# Substitutions in an antibody Fv against Flavobacterium DNA topoisomerase IV

The target is DNA topoisomerase IV from Flavobacterium, possibly a single domain of it: MNYEITKNNKQLKKYFYFLTTVTLVSCYNQERSCKDFKTGKFTSETTVEGKKFTSAFERNDSIQIENYNAVIDTFSIRWINDCEYILENVKPKNRNEKKAVHVKILNTKDLKYNFEYSFVGDAKKQFGSVTKQE

The starting Fv: VH: EVQLEESGPELVRPGTSVKISCKASGYTFTRYAIGWVKQRPGHGFEWIGDIVPILDLATNNEKFRGKAILTADTSSSTAYMQLSSLTSEDSAVYFCARFSNDAPALVYWGQGTSVTVSS VL: DIVLTQAAFSNPVTLGASASISCRSSKSVDDDDPYNSLYWYLQKPGQSPQLLIYQISNRASGAPDRFSGSGSGTDFTLRISRVEAEDVGVYYCAQRSPQSWTFGGGTKLEIK

Computed backbone of the complex, before any changes:
Amino acid sequence: MNYEITKNNKQLKKYFYFLTTVTLVSCYNQERSCKDFKTGKFTSETTVEGKKFTSAFERNDSIQIENYNAVIDTFSIRWINDCEYILENVKPKNRNEKKAVHVKILNTKDLKYNFEYSFVGDAKKQFGSVTKQE
Amino acid sequence: EVQLEESGPELVRPGTSVKISCKASGYTFTRYAIGWVKQRPGHGFEWIGDIVPILDLATNNEKFRGKAILTADTSSSTAYMQLSSLTSEDSAVYFCARFSNDAPALVYWGQGTSVTVSS
Amino acid sequence: DIVLTQAAFSNPVTLGASASISCRSSKSVDDDDPYNSLYWYLQKPGQSPQLLIYQISNRASGAPDRFSGSGSGTDFTLRISRVEAEDVGVYYCAQRSPQSWTFGGGTKLEIK
């Protein structure tokens, strides 16, 4: 009788831990809210080789106008899916600016998303964050 | 032809404010940033900050935070700089200049506005 | 913060001779970054500054072809071949960095 009760308590602890783990996994898999970032005014921060770069931009369904250090560039924007988009400089000034930029939103929280980007044809990935302005 | 026309000379008292205008013509005003630069004998040029009209975004040199307020009026194609709490250290020539996206640099300069702060 | 050092005066030059103006930066210029680079401006007497050289060695539109820029790291030179009377003025180097501009103290070109 005591052996059966003790055995059952060990099984109940296993089920409780399993249920807790499943619940945590479900919360961790919250949907990215990428659609909230399709349009509006934003700031971004990227880090390249230990240095931080900040910019501000405004985005609509086809264009992103970006300021970096008082230089204004216009990009066409095309969404591949809800969370990935391509930027192309509308008036590139050199060969590097002709390269399209592929951006993948990795996660979203409130008014912020974290992203990776790469130049199309280049395997090197860079990372940054975007904050939507209210 | 890109042109920036600044407002005329200012003679002002300490502790007051002054607002300098920079009227732009010959280009699409909202598509380029305007920078502001201070020149005093013996101190060379000091960058004050930039205004990006299309984004309504001002960025100031930290030394001028609280001293200079940068604004733009897209309907009149005019940038403004307001200097507050004036002292003799603010006596200078103030330039507005438009950025070139190609350089990138300050390329088209206004004629300068002389501000004299005297008691 | 970046400090750009220039001599206040050039050696006086004869019309038609060459002149060189030096600029030393306290922070290295990044050749690959157009937003961390070095520029040269001329301010003629009674005038606003004009851009002569951008990104170390590129001649600005409207700058005469007798102006050239060179240098790397922390040491930069503006060279003027065949100096003309209208070249009189103060030459400033300027360094762009993220969200900032720094100007040198200027070098006055004198013709003798």

HC and LC mark the binder's heavy and light chains, each numbered sequentially rather than by an antibody scheme. Every structure and every effect on binding here comes from computation, with nothing measured.

The site centers on target residues I65 to I72, where two strands flank a short loop, N69 and A70. At the start, HC A33, D50 and F99 surround target A70. In CDR-H2, HC V52, I54 and L55 cover target I65, N67, I72 and the strand segment A56 to E58. CDR-H3 reaches target V71, I72 and K93, while LC Y35, R96 and Q99 gather around target N69.

## Candidate 1: LC D33R

LC D33, in CDR-L1, has no steady contact with the target. Reversing its charge is predicted to be neutral for binding, so the parent sequence stays. The arginine finds no partner either. Nearby, LC D30 gains a salt bridge to target K51, and a backbone hydrogen bond to target N69 passes from LC Q99 to LC S97, with no apparent net benefit.

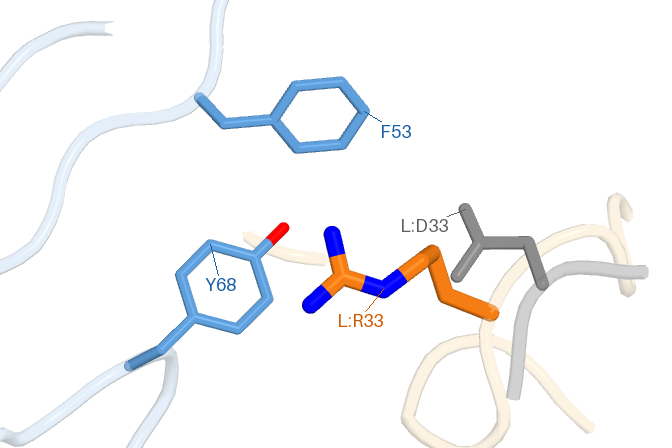
LC D33R near target F53 and Y68, with the old side chain gray, the new one orange and target residues blue. The close-ups each come from a single predicted structure, whose polar contacts are dashed; only those that persist from model to model count as bonds in the text.

## Candidate 2: HC L57E and HC N101P

HC L57 in CDR-H2 grazes target A56 and N67, while HC N101 in CDR-H3 rests on target V71 and hydrogen-bonds to the backbone of I72. Against the parent sequence, the variant is predicted to bind more weakly. It has no reliable pose to inspect. Proline removes the side-chain amide and restricts the loop, but the new glutamate could also be responsible.

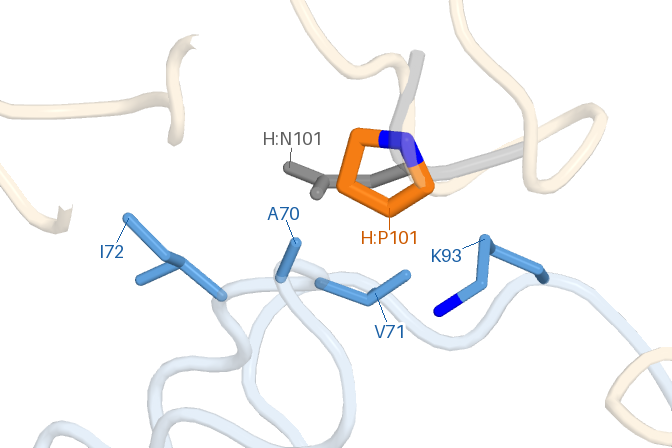
HC N101P overlaid on the parent pose, beside target A70, V71, I72 and K93.

## Candidate 3: HC D50E

HC D50, in CDR-H2, sits against target A70. After HC D50E, the binder is expected to hold the target far more loosely than the parent sequence does. No dependable pose emerges. Since the charge is unchanged, the extra methylene probably crowds the target loop or misplaces the carboxylate.

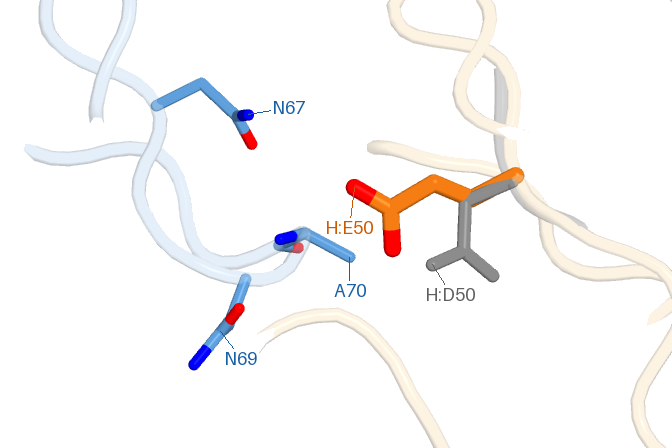
HC D50E overlaid on the parent pose, with target N67, N69 and A70.

## Candidate 4: HC R31S

HC R31, in CDR-H1, only brushes target I72 and T74. In this binder, serine improves predicted binding, and the variant becomes the parent sequence. HC S31 still brushes target I72, and HC L55 loses its contact with target A56. These contacts don't explain the gain, though shedding a long, charged side chain with no clear partner may help.

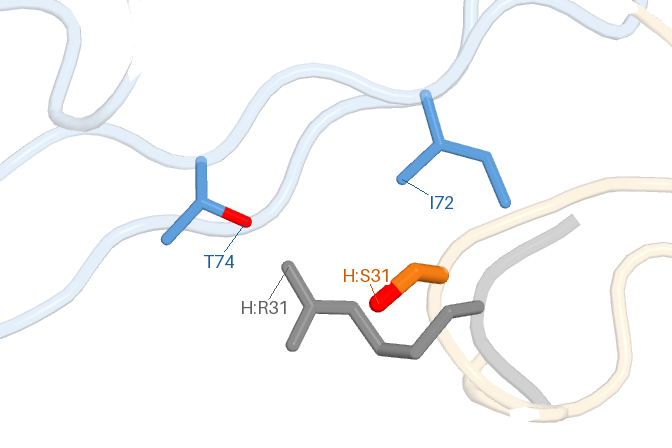
HC R31S beside target I72 and T74.

## Candidate 5: HC L55S

HC L55 now lies against target E58 and N67. Swapping in serine is predicted to leave a much weaker binder, with no well-defined pose. Leucine can bury surface even against polar residues, and serine is probably too short and polar to cover these strands.

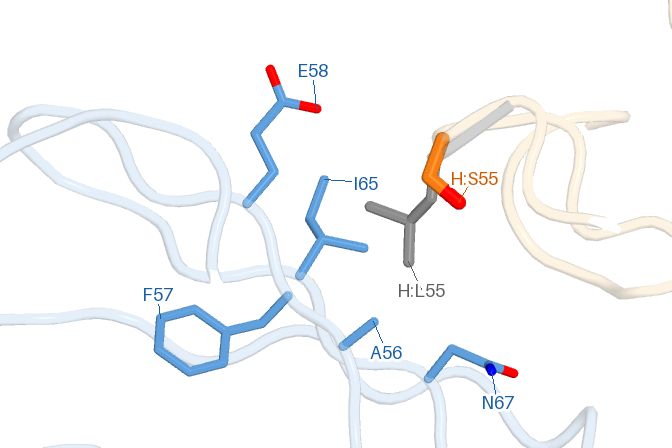
HC L55S overlaid on the parent pose, with target A56, F57, E58, I65 and N67.

## Candidate 6: HC F99Y and LC P98D

HC F99 in CDR-H3 contacts target A70, and LC P98 in CDR-L3 skims target N69. The pair is computed to be favorable for binding, and both substitutions carry forward.

HC Y99 keeps an aromatic ring at target A70, while LC D98 has no steady contact. HC I54 gains target I72, and LC Q99 loses its backbone hydrogen bond to target N69. Better seating of CDR-H2 may contribute, but neither substitution can be credited alone.

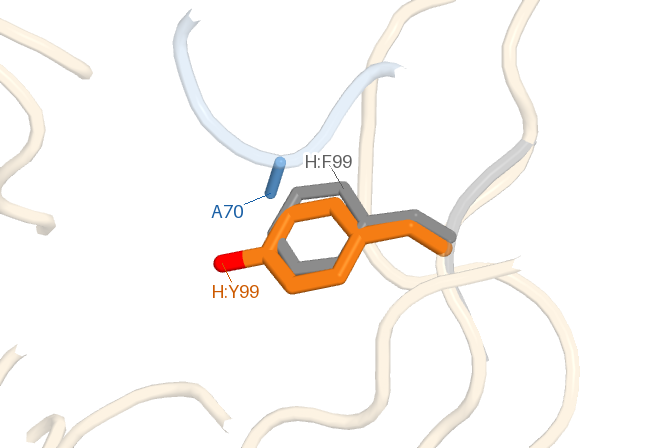
HC F99Y next to target A70.

## Candidate 7: HC L57S and LC D33P

HC L57 lightly touches target A56 and N67, and in the current parent sequence LC D33 forms a salt bridge with target K51. The variant is predicted to bind far more weakly.

Neither new residue keeps a steady contact, although HC L55 regains target A56 and LC R96 adds a hydrogen bond to target N69. The lost salt bridge may matter, but arginine is tolerated at LC 33 in candidate 1, so proline's backbone constraint or the smaller HC 57 side chain is at least as plausible.

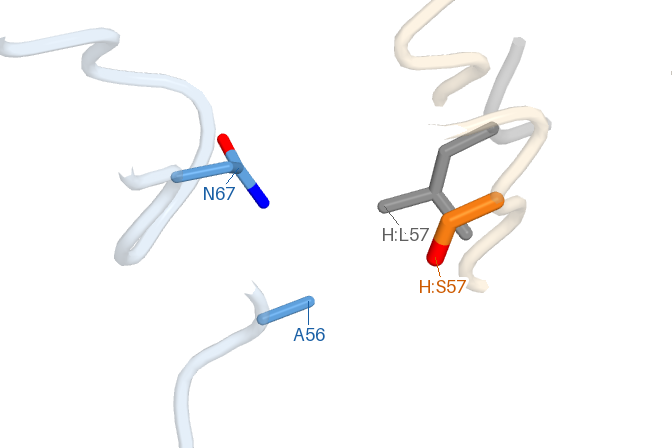
HC L57S near target A56 and N67.

## Candidate 8: HC T30W and HC D102Q

Both positions are peripheral: HC T30 in CDR-H1 grazes target I72, and HC D102 in CDR-H3 grazes target K93. After these substitutions, the modelled binder holds on more loosely than the parent sequence.

The tryptophan still only grazes target I72, and the glutamine has no steady partner. HC N101 loses its hydrogen bond to target I72. At target N69, LC R96 loses packing while LC Q99 regains its backbone hydrogen bond. Removing a negative charge near target K93 may be part of the cost.

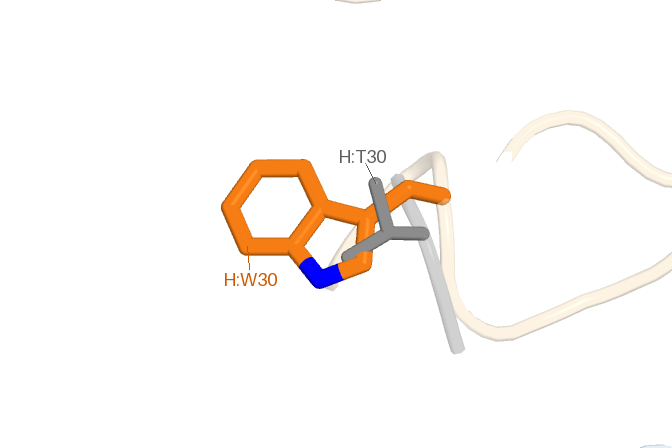
HC T30W, with no target residue close enough to draw.

## Candidate 9: HC T30I and HC V52I

HC T30 is just within reach of target I72, whereas HC V52 nestles against target N67 and I72. Together, the two isoleucines severely impair predicted binding. The contacts stay the same, so they don't explain the drop. A tight fit at HC 52 is one possibility, but HC T30I cannot be excluded.

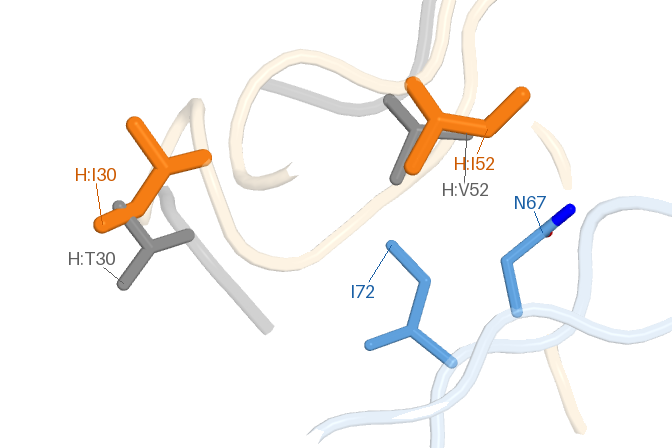
HC V52I and HC T30I with target N67 and I72.

## Candidate 10: HC L57D and LC Y35N

HC L57 brushes target A56 and N67, while LC Y35 in CDR-L1 lies across target Y68, N69 and V71. Swapping in this pair is expected to leave a weaker binder.

Yet hydrogen bonds appear: HC D57 to target N67, LC N35 to target Y68 and N69, and LC R96 to target N69. LC N35 retains packing only with target Y68. The new bonds probably don't repay the lost nonpolar contact and the cost of stripping water from polar groups.

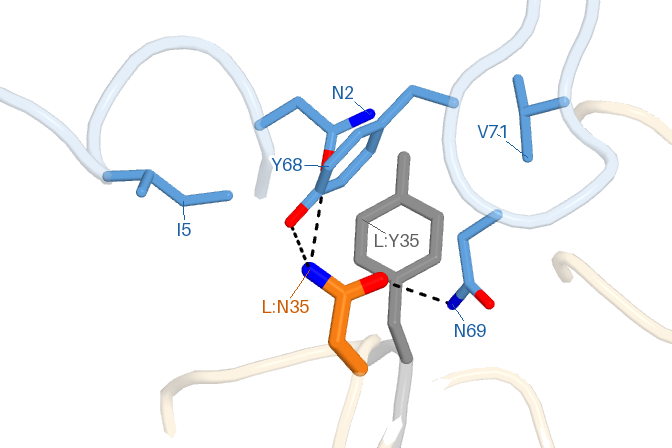
LC Y35N among target N2, I5, Y68, N69 and V71.

## Candidate 11: HC L57Y

Here HC L57, with its light contact to target A56 and N67, changes alone. HC L57Y is neutral for predicted binding and is not kept. The tyrosine and HC L55 both settle against target A56, while LC R96 loses packing with target N69, so the changes may cancel.

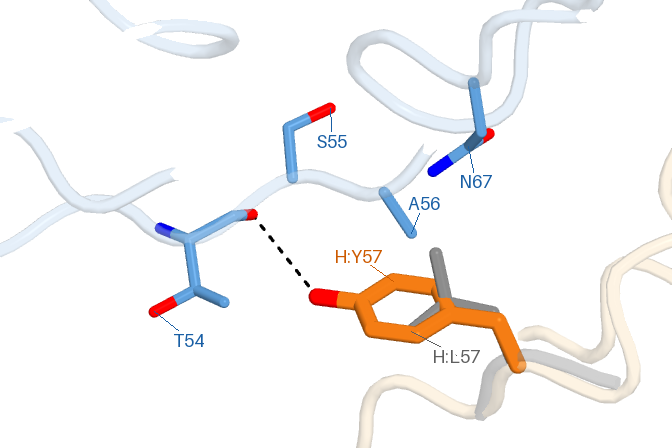
HC L57Y with target T54, S55, A56 and N67, the parent binder overlaid on the new pose.

## Candidate 12: HC L57Y and LC W101L

The same tyrosine, near target A56 and N67, now comes with a substitution at LC W101, a CDR-L3 residue with no steady target contact. Against the parent sequence, this variant is predicted to bind more tightly, and both substitutions are kept.

HC Y57 rests on target A56, and LC L101 has no steady contact. HC P104 gains target N69, and LC Q99 hydrogen-bonds to the backbone of target T54. LC R96 trades its packing and backbone bond at target N69 for another hydrogen bond to that residue, and HC N101 eases off target V71.

Because HC L57Y alone is neutral, LC W101L makes the difference in this background, perhaps by letting neighboring loops resettle. Whether it helps without the tyrosine is untested.

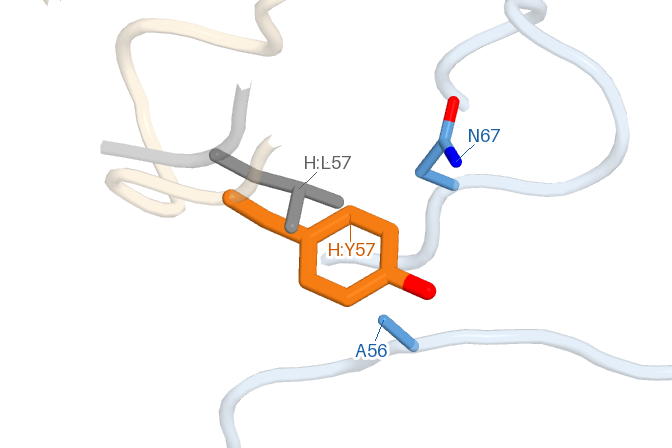
HC L57Y beside target A56 and N67.

## Candidate 13: HC V52L

HC V52 contacts both target N67 and I72. After HC V52L, the binder is computed to hold on far more loosely. Leucine keeps only target N67, HC I54 loses target I72, and HC L55 loses target I65 and N67. The larger side chain seems to displace CDR-H2, and a size limit would also fit candidate 9.

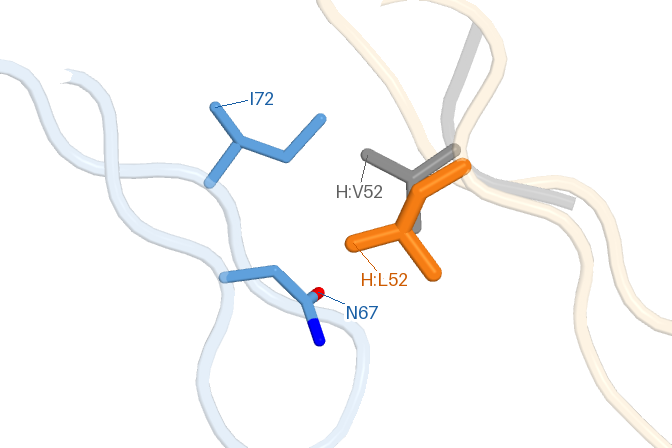
HC V52L with target N67 and I72.

## Candidate 14: HC I54T and HC Y99Q

HC I54 covers target I65 and I72, and HC Y99 meets target A70. Introduced together, these substitutions greatly impair predicted binding, and no reliable pose remains. Both put smaller, more polar groups at nonpolar contacts, a likely cause, though their shares can't be separated.

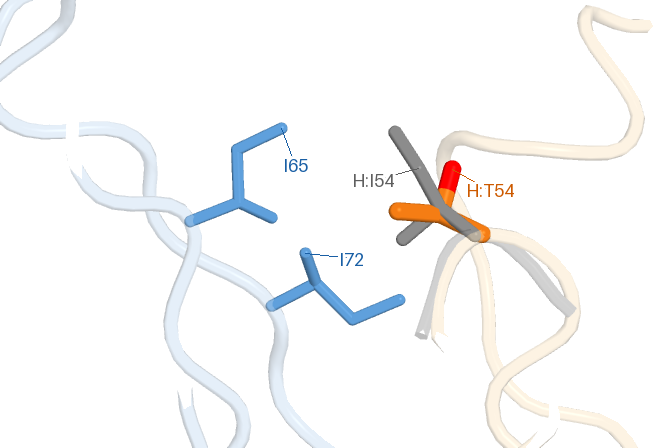
HC I54T overlaid on the parent pose, with target I65 and I72.

## Candidate 15: HC L55M and HC N101Q

HC L55 now spans target A56, F57, E58, I65 and N67, while HC N101 skims target V71, I72 and K93. Swapping in methionine and glutamine is predicted to leave a weaker binder. Methionine keeps all of leucine's partners, but HC Q101 and HC I54 both lose target I72. That loss, or methionine's greater flexibility, may be responsible.

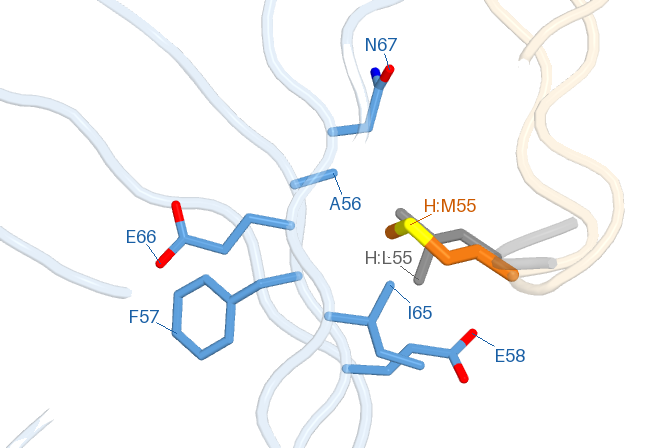
HC L55M with target A56, F57, E58, I65, E66 and N67.

## Candidate 16: HC D50W and HC L55I

HC D50 now only grazes target A70, and HC L55 bridges target A56 to E58 with I65 and N67. The pair is computed to be strongly unfavorable for binding.

Tryptophan contacts target N67, N69 and A70, but HC I55 misses target I65 and N67. HC I54 loses target I72 as HC N101 gains it, HC P104 loses target N69, and the LC R96 hydrogen bond returns to that residue's backbone. Crowding at HC 50 would fit candidate 3, though isoleucine's different branching may also hurt.

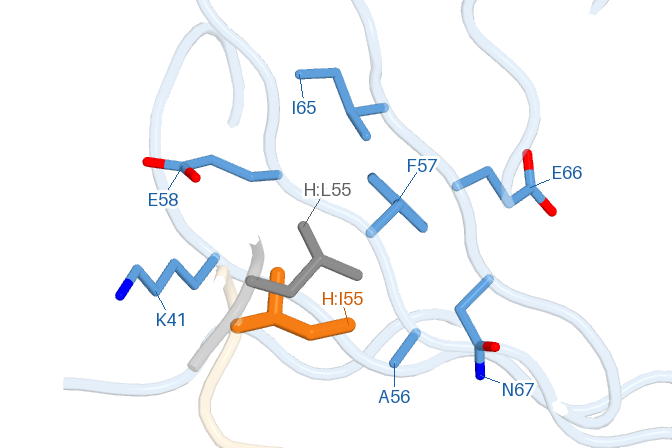
HC L55I with target K41, A56, F57, E58, I65, E66 and N67.

## Candidate 17: HC P104A

HC P104, in CDR-H3, presses against target N69 and V71. Compared with the parent sequence, the alanine variant is predicted to bind far more weakly. Alanine just reaches target V71. HC N101 closes in on target V71 and I72, but HC I54 loses target I72 and HC L55 loses target I65. Proline probably supplies both contact surface and a loop shape that keeps the Fv seated.

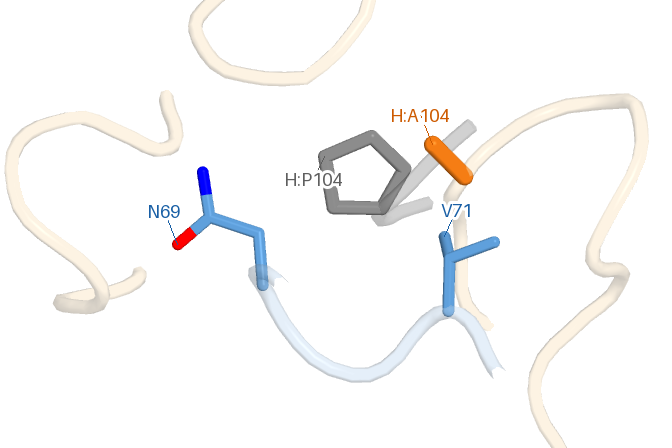
HC P104A beside target N69 and V71.

## What this target wants from a binder

The best design is candidate 12, which carries HC R31S, L57Y and F99Y with LC P98D and W101L. It has a confidently modelled interface and is predicted to bind far better than the starting Fv.

Its sequence: VH: EVQLEESGPELVRPGTSVKISCKASGYTFTSYAIGWVKQRPGHGFEWIGDIVPILDYATNNEKFRGKAILTADTSSSTAYMQLSSLTSEDSAVYFCARYSNDAPALVYWGQGTSVTVSS VL: DIVLTQAAFSNPVTLGASASISCRSSKSVDDDDPYNSLYWYLQKPGQSPQLLIYQISNRASGAPDRFSGSGSGTDFTLRISRVEAEDVGVYYCAQRSDQSLTFGGGTKLEIK

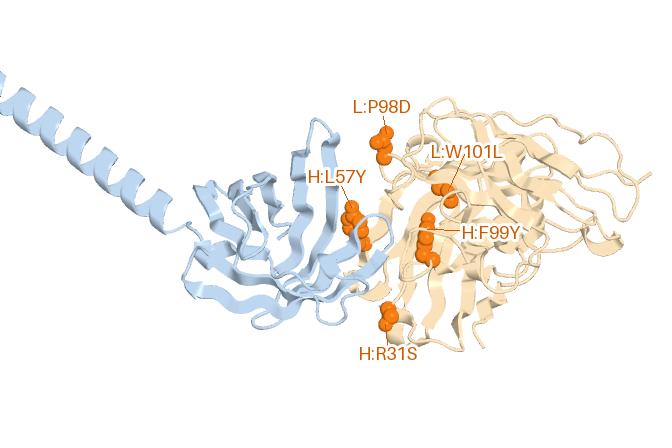
The final complex, with the target pale blue, the binder pale orange and side chains that differ from the start as orange spheres.

The predictions favor a closely fitted, nonpolar CDR-H2 over the target strands: valine at HC 52 against target N67 and I72, isoleucine at HC 54 against target I65 and I72, and leucine at HC 55 reaching from target A56 to N67. Tyrosine fits at HC 57 but brings no predicted gain alone.

Around target Y68 to V71, they favor proline at HC 104, a short aspartate at HC 50 and, judging from paired substitutions, aromatic rings at HC 99 and LC 35. HC A33 also meets target A70, and LC R96 and Q99 hydrogen-bond to target N69 and T54 respectively, though no candidate varies these positions. Away from the core, smaller residues at HC 31 and LC 101 are favored.

The predictions argue against enlarging HC 50 or 52, even by one carbon, and against trading nonpolar contacts for small polar groups, even when new hydrogen bonds appear.